# Side-chain changes in a minibinder against an HPt domain-containing protein

The starting design is a 69-residue minibinder that rests its first and third helices on a mostly helical face of an HPt domain-containing protein from Eggerthellaceae. All structures and binding outcomes here are computed predictions about the interface, with no experimental support.

Target sequence, possibly one domain of the protein: MDHRLQQLETLGIDVETTLKRFCGDADLLMSMLAVLIQEDVLEQLPEALRAKDYRAAESIAHAVKGTAANLGLASLSAQCDALAQAIRTNQLHDAESLASTALASYRTVRAHIAALS

Starting binder sequence: MFLVKIISKLFDLMGKLEDPKYDKEEAIKDIKAYVEKAKNYARKTKSKPLMRFLKVQTKEHGVEFDFDN

Predicted starting complex, target first:
Amino acid sequence: MDHRLQQLETLGIDVETTLKRFCGDADLLMSMLAVLIQEDVLEQLPEALRAKDYRAAESIAHAVKGTAANLGLASLSAQCDALAQAIRTNQLHDAESLASTALASYRTVRAHIAALS
Amino acid sequence: MFLVKIISKLFDLMGKLEDPKYDKEEAIKDIKAYVEKAKNYARKTKSKPLMRFLKVQTKEHGVEFDFDN
């Protein structure tokens, strides 16, 4: 039994459903989770927002939304979706708060995945 | 180009194969074009995880692709 997969359940990942998207390849699933944390894509949000580069901020949120959803990280995906929607609808006051929430969630996931080694 | 964006885009394209709204032959064409681009990126950056991801996804969805070129 792969203890790493059992520990993913504590992140709220539906491992059975998510693993099917990776054709039962647990090492690939873990590798894709590692990609998410190693690229630190959401860490680019603060600078994008500071520079008022809302196209970049929306693009970052959209990419993380899609990847997080397919990795079973439903909360992070929903937070990135909300952020992307706020930017698209010019709710820029809400966008900064939503970005802070998404970034905090991302950092928590990163810490948990890094602990799995 | 970030690996996160590549992964997200490939999942979106693969989803079109299962969606009756989209023409299947055109979806396969779009997937192959994107996989070619992603393969070249994976080779340039020496990303073993990305290469494995591409191989698994094309095999799972029955999309023929030659990764040896």

On the binder's first helix, Val4 nestles among target residues including Leu36, Ala63 and Thr67, while the backbone at positions 3 and 4 hydrogen-bonds to the target's Glu39. On its third helix, Phe53 and Val56 cover the target's Phe22 and nearby side chains, flanked by polar contacts from binder Arg52 and Gln57. Each mutant is built on and compared with the current lead, the best design up to that point.

## 1. Lysine 5 to phenylalanine

The binder's Lys5, on the first helix, only grazes the target's Ser59 and Ala63. With phenylalanine there, predicted affinity is much higher, and this mutant becomes the current lead. The ring lies against target Val41, Ser59, Ile60 and Ala63, a largely nonpolar patch that probably suits it better than a flexible, charged side chain.

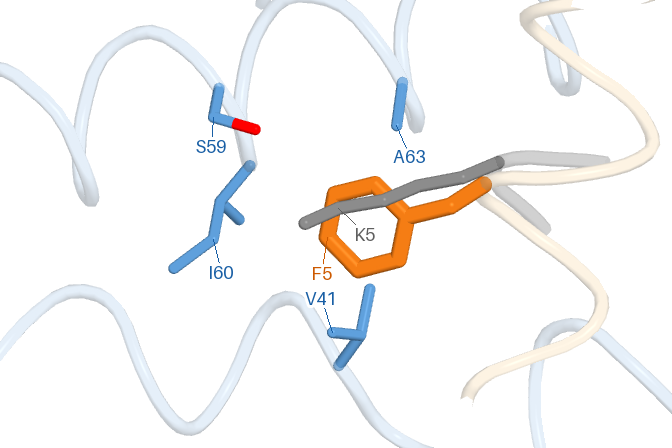
Lysine 5 (gray) to phenylalanine (orange), with target Val41, Ser59, Ile60 and Ala63 in blue. Throughout, dashed lines are the polar contacts of just the one model drawn; only those that persist from model to model count as bonds in the text.

## 2. Valine 4 to histidine and arginine 52 to valine

In the current lead, Val4 touches target Leu36 and Ala63 and makes backbone hydrogen bonds to Glu39 and Thr67. Binder Arg52 forms a salt bridge with target Asp25 and leans on Leu28. Replacing both is predicted to be severely damaging. The mutant cannot be placed reliably on the target. Crowding at position 4 and loss of the salt bridge are both plausible causes, which this pair cannot separate.

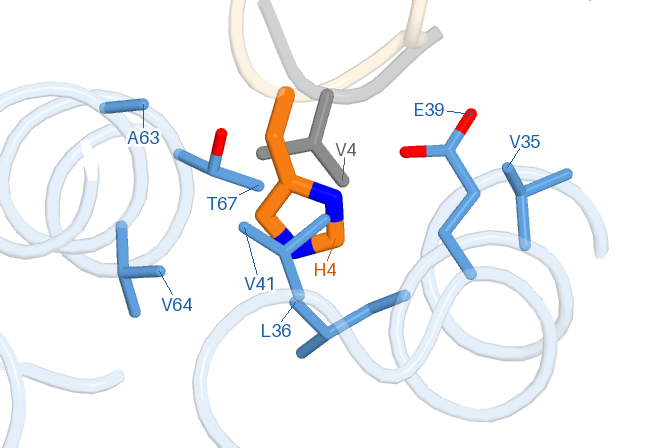
Valine 4 to histidine, with target residues including Leu36, Glu39, Ala63 and Thr67.

## 3. Glutamate 60 to proline

Glu60, on the binder's third helix, rests against Cys23 in a target loop. Computed binding goes down with proline. The Cys23 contact survives, so the contacts do not explain the drop. Proline lacks a backbone amide hydrogen and may disturb the helix.

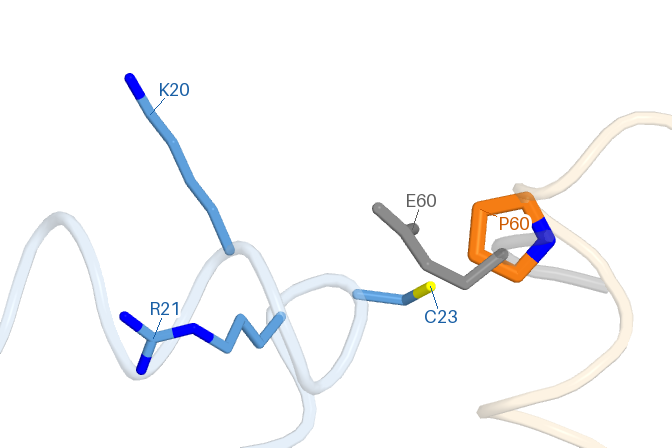
Glutamate 60 to proline, beside target Lys20, Arg21 and Cys23.

## 4. Phenylalanine 2 to isoleucine and aspartate 12 to leucine

Phe2, in the binder's opening loop, touches target Glu39, Val41 and Gln44, while Asp12 on the first helix hydrogen-bonds to target His62. Together the mutations are predicted to be deleterious. Ile2 keeps the Glu39 and Val41 contacts, but Leu12 finds no lasting partner. The lost hydrogen bond is a reasonable suspect, though neither mutation is tested alone.

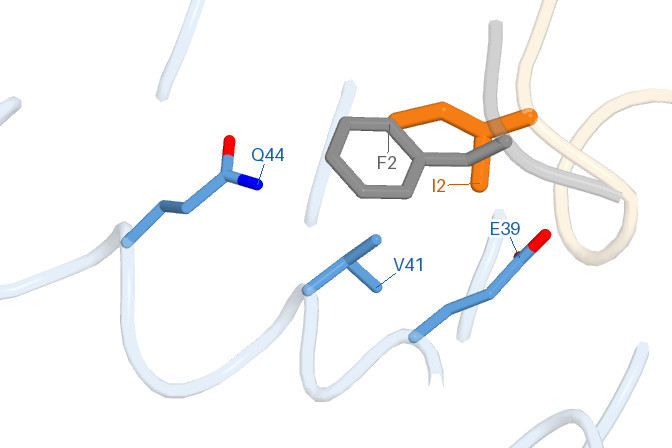
Phenylalanine 2 to isoleucine, near target Glu39, Val41 and Gln44.

## 5. Phenylalanine 2 to proline

This mutation removes the binder's Phe2 ring from target Glu39, Val41 and Gln44. It is predicted to be neutral, and the current lead is retained. Pro2 touches only Val41, and binder Phe5 loses its own contact with that residue. The broader reach of Phe2 apparently contributes little.

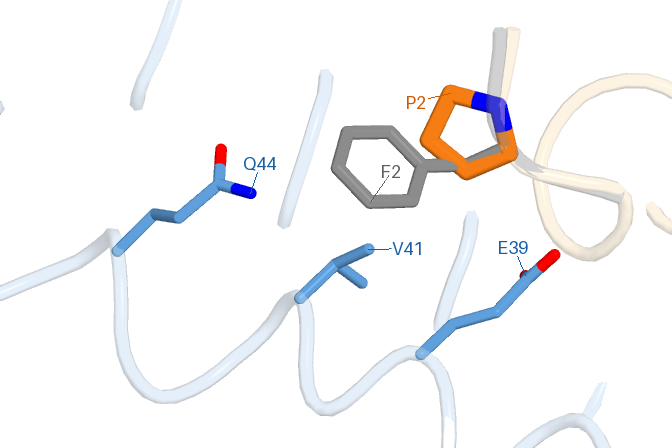
Phenylalanine 2 to proline, with target Glu39, Val41 and Gln44.

## 6. Phenylalanine 5 to histidine

The binder's Phe5 spans target Val41, Ser59, Ile60 and Ala63. With histidine in its place, predicted affinity is far lower. His5 reaches only Ala63, and new contacts from binder Val4 to target Val41 and Val64 do not compensate. A smaller, more polar ring is probably a poor match for this patch.

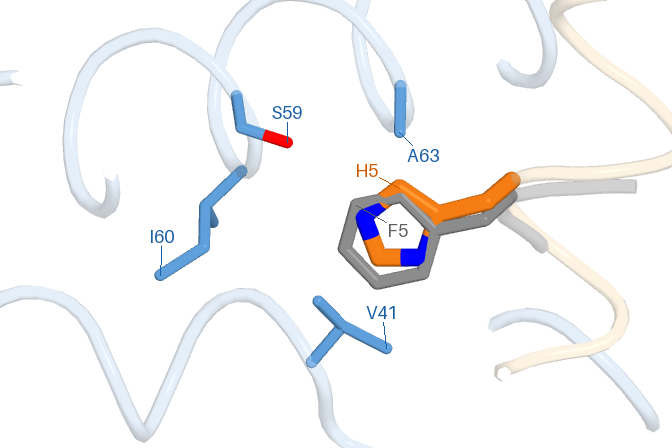
Phenylalanine 5 to histidine, with target Val41, Ser59, Ile60 and Ala63.

## 7. Valine 4 to lysine

Binder Val4, seated against target Leu36 and Ala63, now changes alone. Computed binding goes down sharply, and no dependable bound arrangement emerges. The likely difficulty is that a long, charged side chain must shed water to enter a snug, mostly nonpolar site.

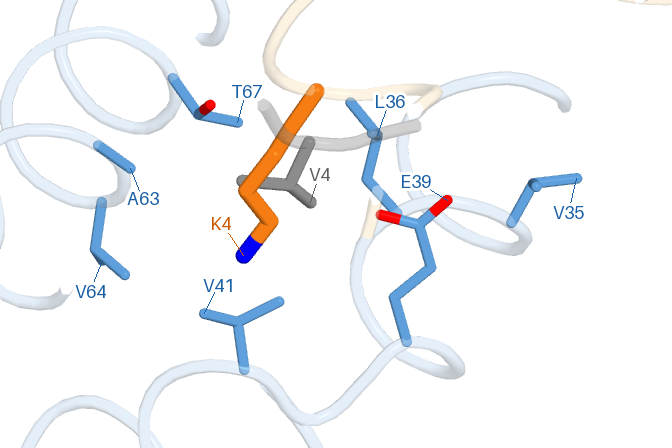
Valine 4 to lysine, with target residues including Leu36, Glu39, Ala63 and Thr67.

## 8. Phenylalanine 2 to arginine and phenylalanine 5 to threonine

These two binder rings share target Val41, with Phe2 extending to Glu39 and Gln44, and Phe5 to Ser59, Ile60 and Ala63. Predicted affinity is lower for the double mutant. Arg2 keeps Val41 and hydrogen-bonds to Gln44, but Thr5 merely brushes Ala63 and Thr67. Binder Asp12 also loses its bond to target His62. Threonine may be too short to cover the patch, although its share of the loss is unknown.

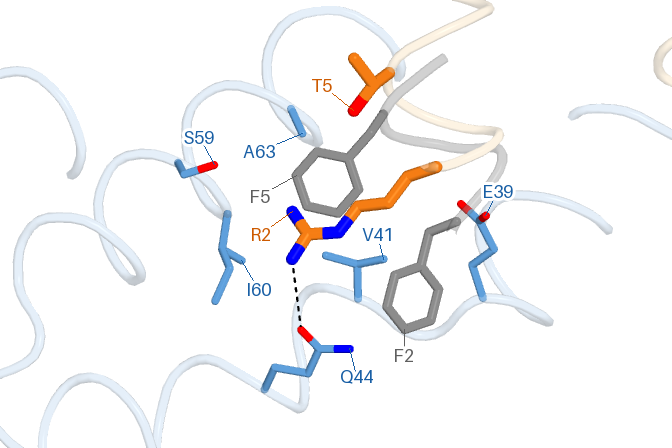
Phenylalanine 2 to arginine and phenylalanine 5 to threonine, with target Glu39, Val41, Gln44, Ser59, Ile60 and Ala63.

## 9. Valine 4 to methionine

Here a longer nonpolar residue replaces binder Val4 beside target Leu36 and Ala63. The mutation is predicted to be damaging. Met4 touches target Val35, Leu36 and Thr67 and keeps the backbone bond to Glu39, but gives up Ala63 and the backbone bond to Thr67. The penalty is milder than with lysine, suggesting that methionine has suitable chemistry but an awkward shape.

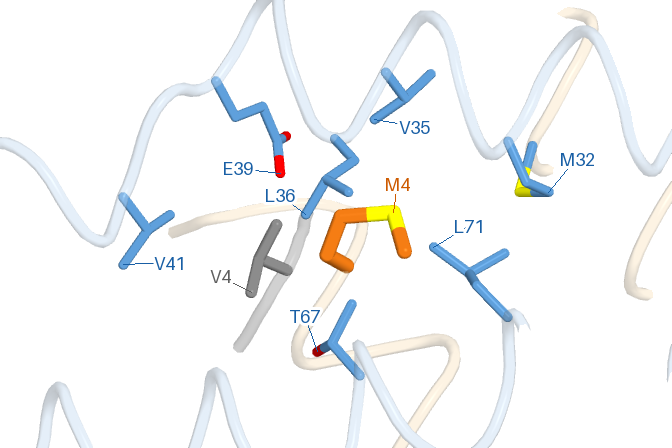
Valine 4 to methionine, with target residues including Val35, Leu36, Glu39 and Thr67.

## 10. Phenylalanine 2 to lysine

A positive charge takes the place of binder Phe2 next to target Glu39, Val41 and Gln44. This is predicted to be tolerated, with about the same computed binding, and the current lead keeps Phe2. Lys2 touches Glu39 and Val41 and hydrogen-bonds to the Glu39 backbone. Since proline is accepted too, this loop position seems undemanding.

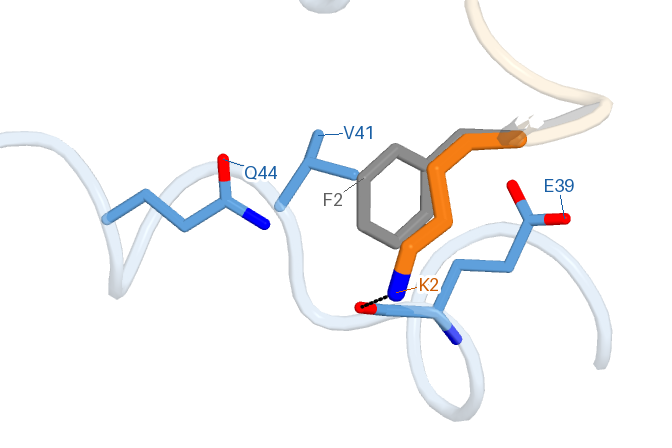
Phenylalanine 2 to lysine, near target Glu39, Val41 and Gln44.

## 11. Phenylalanine 5 to tryptophan

This mutation enlarges the binder ring that covers target Val41, Ser59, Ile60 and Ala63. Computed binding goes down. Trp5 touches the same four residues, so its partners alone offer no explanation. Binder Phe2 loses target Gln44 and binder Val4 gains target Val41, hinting that the extra bulk shifts the local fit.

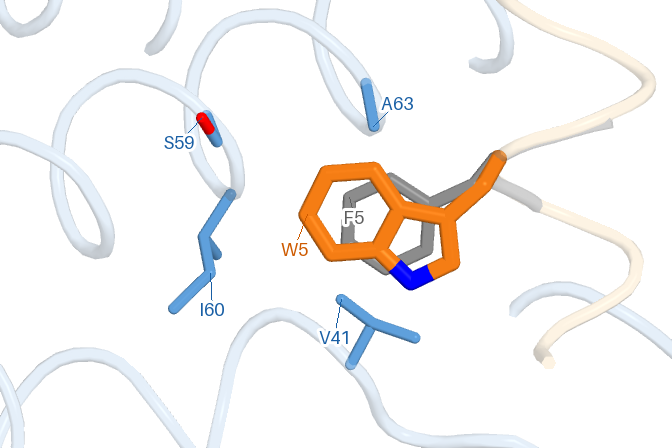
Phenylalanine 5 to tryptophan, with target Val41, Ser59, Ile60 and Ala63.

## 12. Glutamine 57 to leucine

Gln57, on the binder's third helix, hydrogen-bonds to the backbone of target Arg21. Leucine is predicted to be strongly deleterious. It makes no persistent contact with the target. Although similar in size to glutamine, its side chain cannot hydrogen-bond, so the binder probably loses an important anchor.

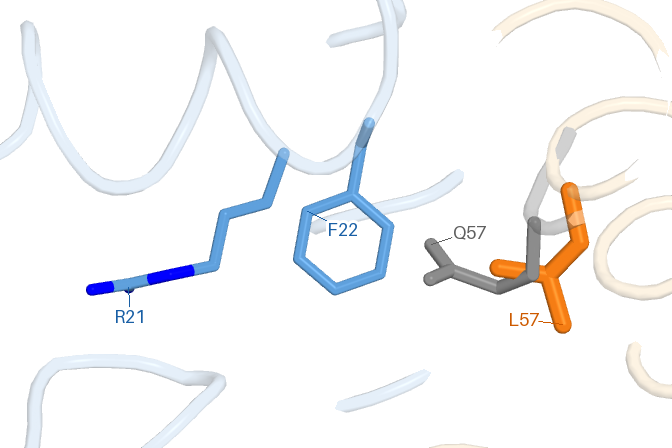
Glutamine 57 to leucine, beside target Arg21 and Phe22.

## 13. Leucine 3 to phenylalanine and phenylalanine 5 to isoleucine

On the first helix, binder Leu3 touches target Val35 and Glu39, while Phe5 covers the patch around target Ala63. With both mutations, predicted affinity is lower. Phe3 meets target Met32 and Val35 and retains the backbone bond to Glu39, whereas Ile5 hardly reaches Ala63. Binder Val4 loses target Leu36, and binder Asp12 loses target His62. Poorer coverage at position 5 may contribute, but the effects are entangled.

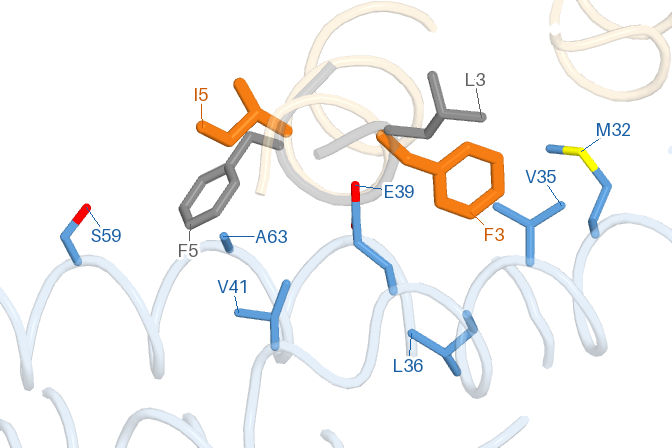
Leucine 3 to phenylalanine and phenylalanine 5 to isoleucine, with target residues including Met32, Val35, Glu39 and Ala63.

## 14. Phenylalanine 5 to valine

A small nonpolar side chain replaces the binder ring lying on target Val41, Ser59, Ile60 and Ala63. The change is predicted to be damaging. Val5 only skims Ala63, and new contacts from binder Ser8 to target Gly66 and Thr67 do not make up the difference. Position 5 appears to need reach as well as nonpolar character.

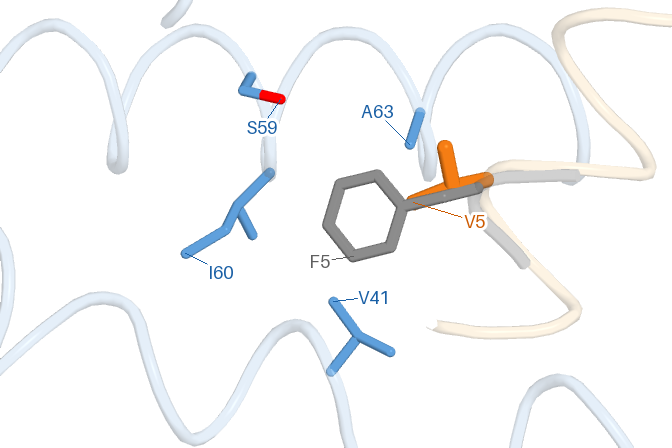
Phenylalanine 5 to valine, with target Val41, Ser59, Ile60 and Ala63.

## 15. Phenylalanine 5 to valine and glutamate 60 to asparagine

This mutant alters both binder Phe5, on the target's Ala63 patch, and binder Glu60, against target Cys23. Computed binding goes down. Val5 again makes only glancing contact with Ala63, while Asn60 stays on Cys23. Valine alone gives a similar outcome, so no clear effect can be assigned to asparagine.

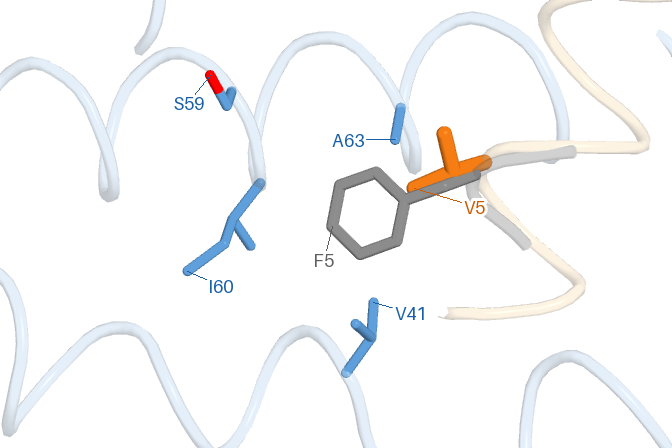
Phenylalanine 5 to valine in the double mutant, with target Val41, Ser59, Ile60 and Ala63.

## 16. Glutamate 60 to tyrosine

Binder Glu60, whose only partner is target Cys23, now becomes aromatic. The mutation is predicted to be highly advantageous, and the current lead now carries both Phe5 and Tyr60. The tyrosine lies against target Lys20 and Arg21, whose long carbon chains and positive ends can both interact favorably with a ring, which may explain the gain. Contacts also shift along the binder's first helix: Val4 gains packing against target Val64 and Thr67, Ile7 trades target Met32 for Asn70, and Phe2 and Phe5 lose target Gln44 and Ile60, respectively.

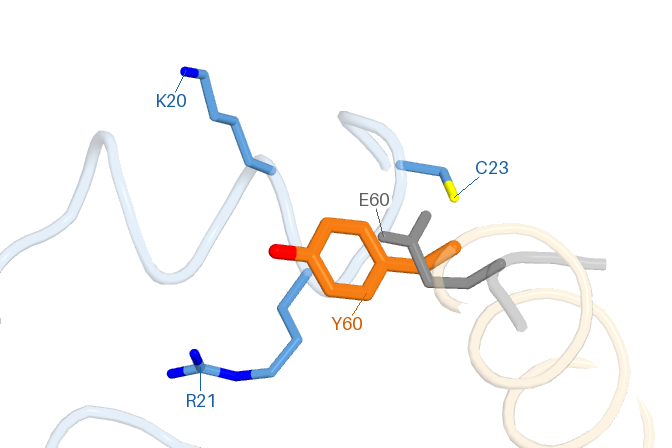
Glutamate 60 to tyrosine, beside target Lys20, Arg21 and Cys23.

## 17. Phenylalanine 11 to tyrosine and proline 49 to valine

Phe11, on the binder's first helix, covers target Gly66, Ala69 and Asn70, while Pro49 on the third grazes target Leu28 and Met32. The pair is predicted to be beneficial, and both mutations join the current lead. Tyr11 keeps the same partners, Val49 lightly brushes target Leu28, Ser31, Met32 and Val35, and binder Ile7 regains Met32. These small contact changes do not settle the cause. The added hydroxyl or the removal of a helix proline could help, but neither is isolated.

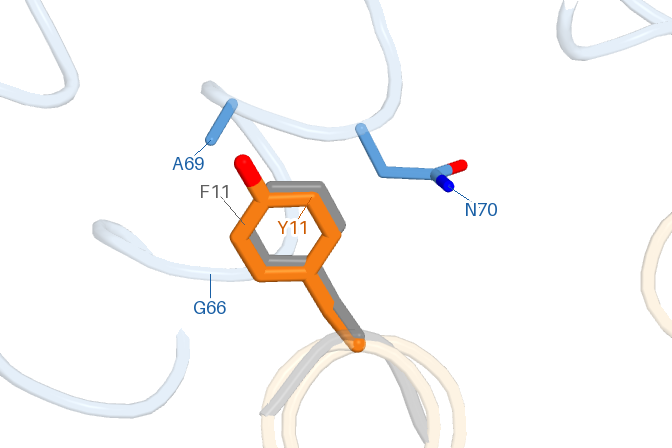
Phenylalanine 11 to tyrosine, with target Gly66, Ala69 and Asn70.

## 18. Isoleucine 7 to valine

Ile7, on the binder's first helix, touches target Met32, Thr67 and Asn70. Shortening it by one carbon leaves predicted affinity about the same, and the current lead keeps isoleucine. Val7 holds Thr67 and Asn70 but loses Met32, suggesting that this particular contact matters little.

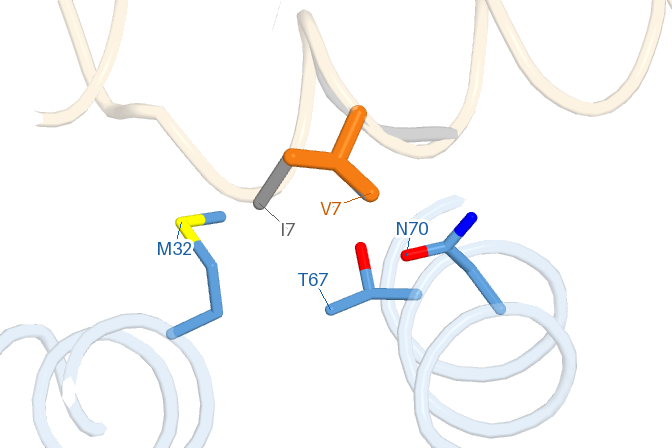
Isoleucine 7 to valine, with target Met32, Thr67 and Asn70.

## The final design and what the target wants

The best design is mutant 17, with predicted affinity far higher than at the start. It carries lysine 5 to phenylalanine, phenylalanine 11 to tyrosine, proline 49 to valine and glutamate 60 to tyrosine.

Final binder sequence: MFLVFIISKLYDLMGKLEDPKYDKEEAIKDIKAYVEKAKNYARKTKSKVLMRFLKVQTKYHGVEFDFDN

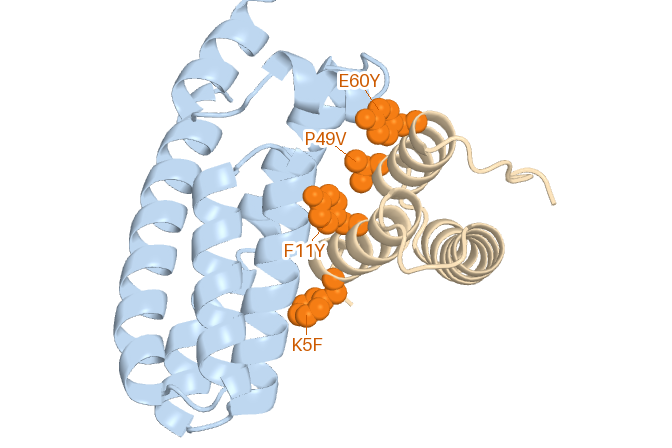
The final complex, with the target in pale blue, the binder in pale orange and side chains that differ from the start as orange spheres.

On the binder's first helix, the predictions favor a compact, nonpolar valine at position 4, against target Leu36 and Ala63, and phenylalanine at position 5, over target Val41 and Ala63. On the third helix, they favor glutamine at 57 to hydrogen-bond with the target's Arg21 backbone, and tyrosine at 60 against target Lys20 and Arg21. Binder Tyr11 and Val49 are favored as a pair. The polar contacts of binder Asp12 and Arg52 seem worth keeping, though the evidence comes only from double mutants.

Binder position 2 accepts quite different side chains, and position 7 can be trimmed to valine. The predictions argue against lysine or extra length at 4, smaller, polar or bulkier replacements for phenylalanine at 5, loss of the hydrogen-bonding group at 57, and proline at 60.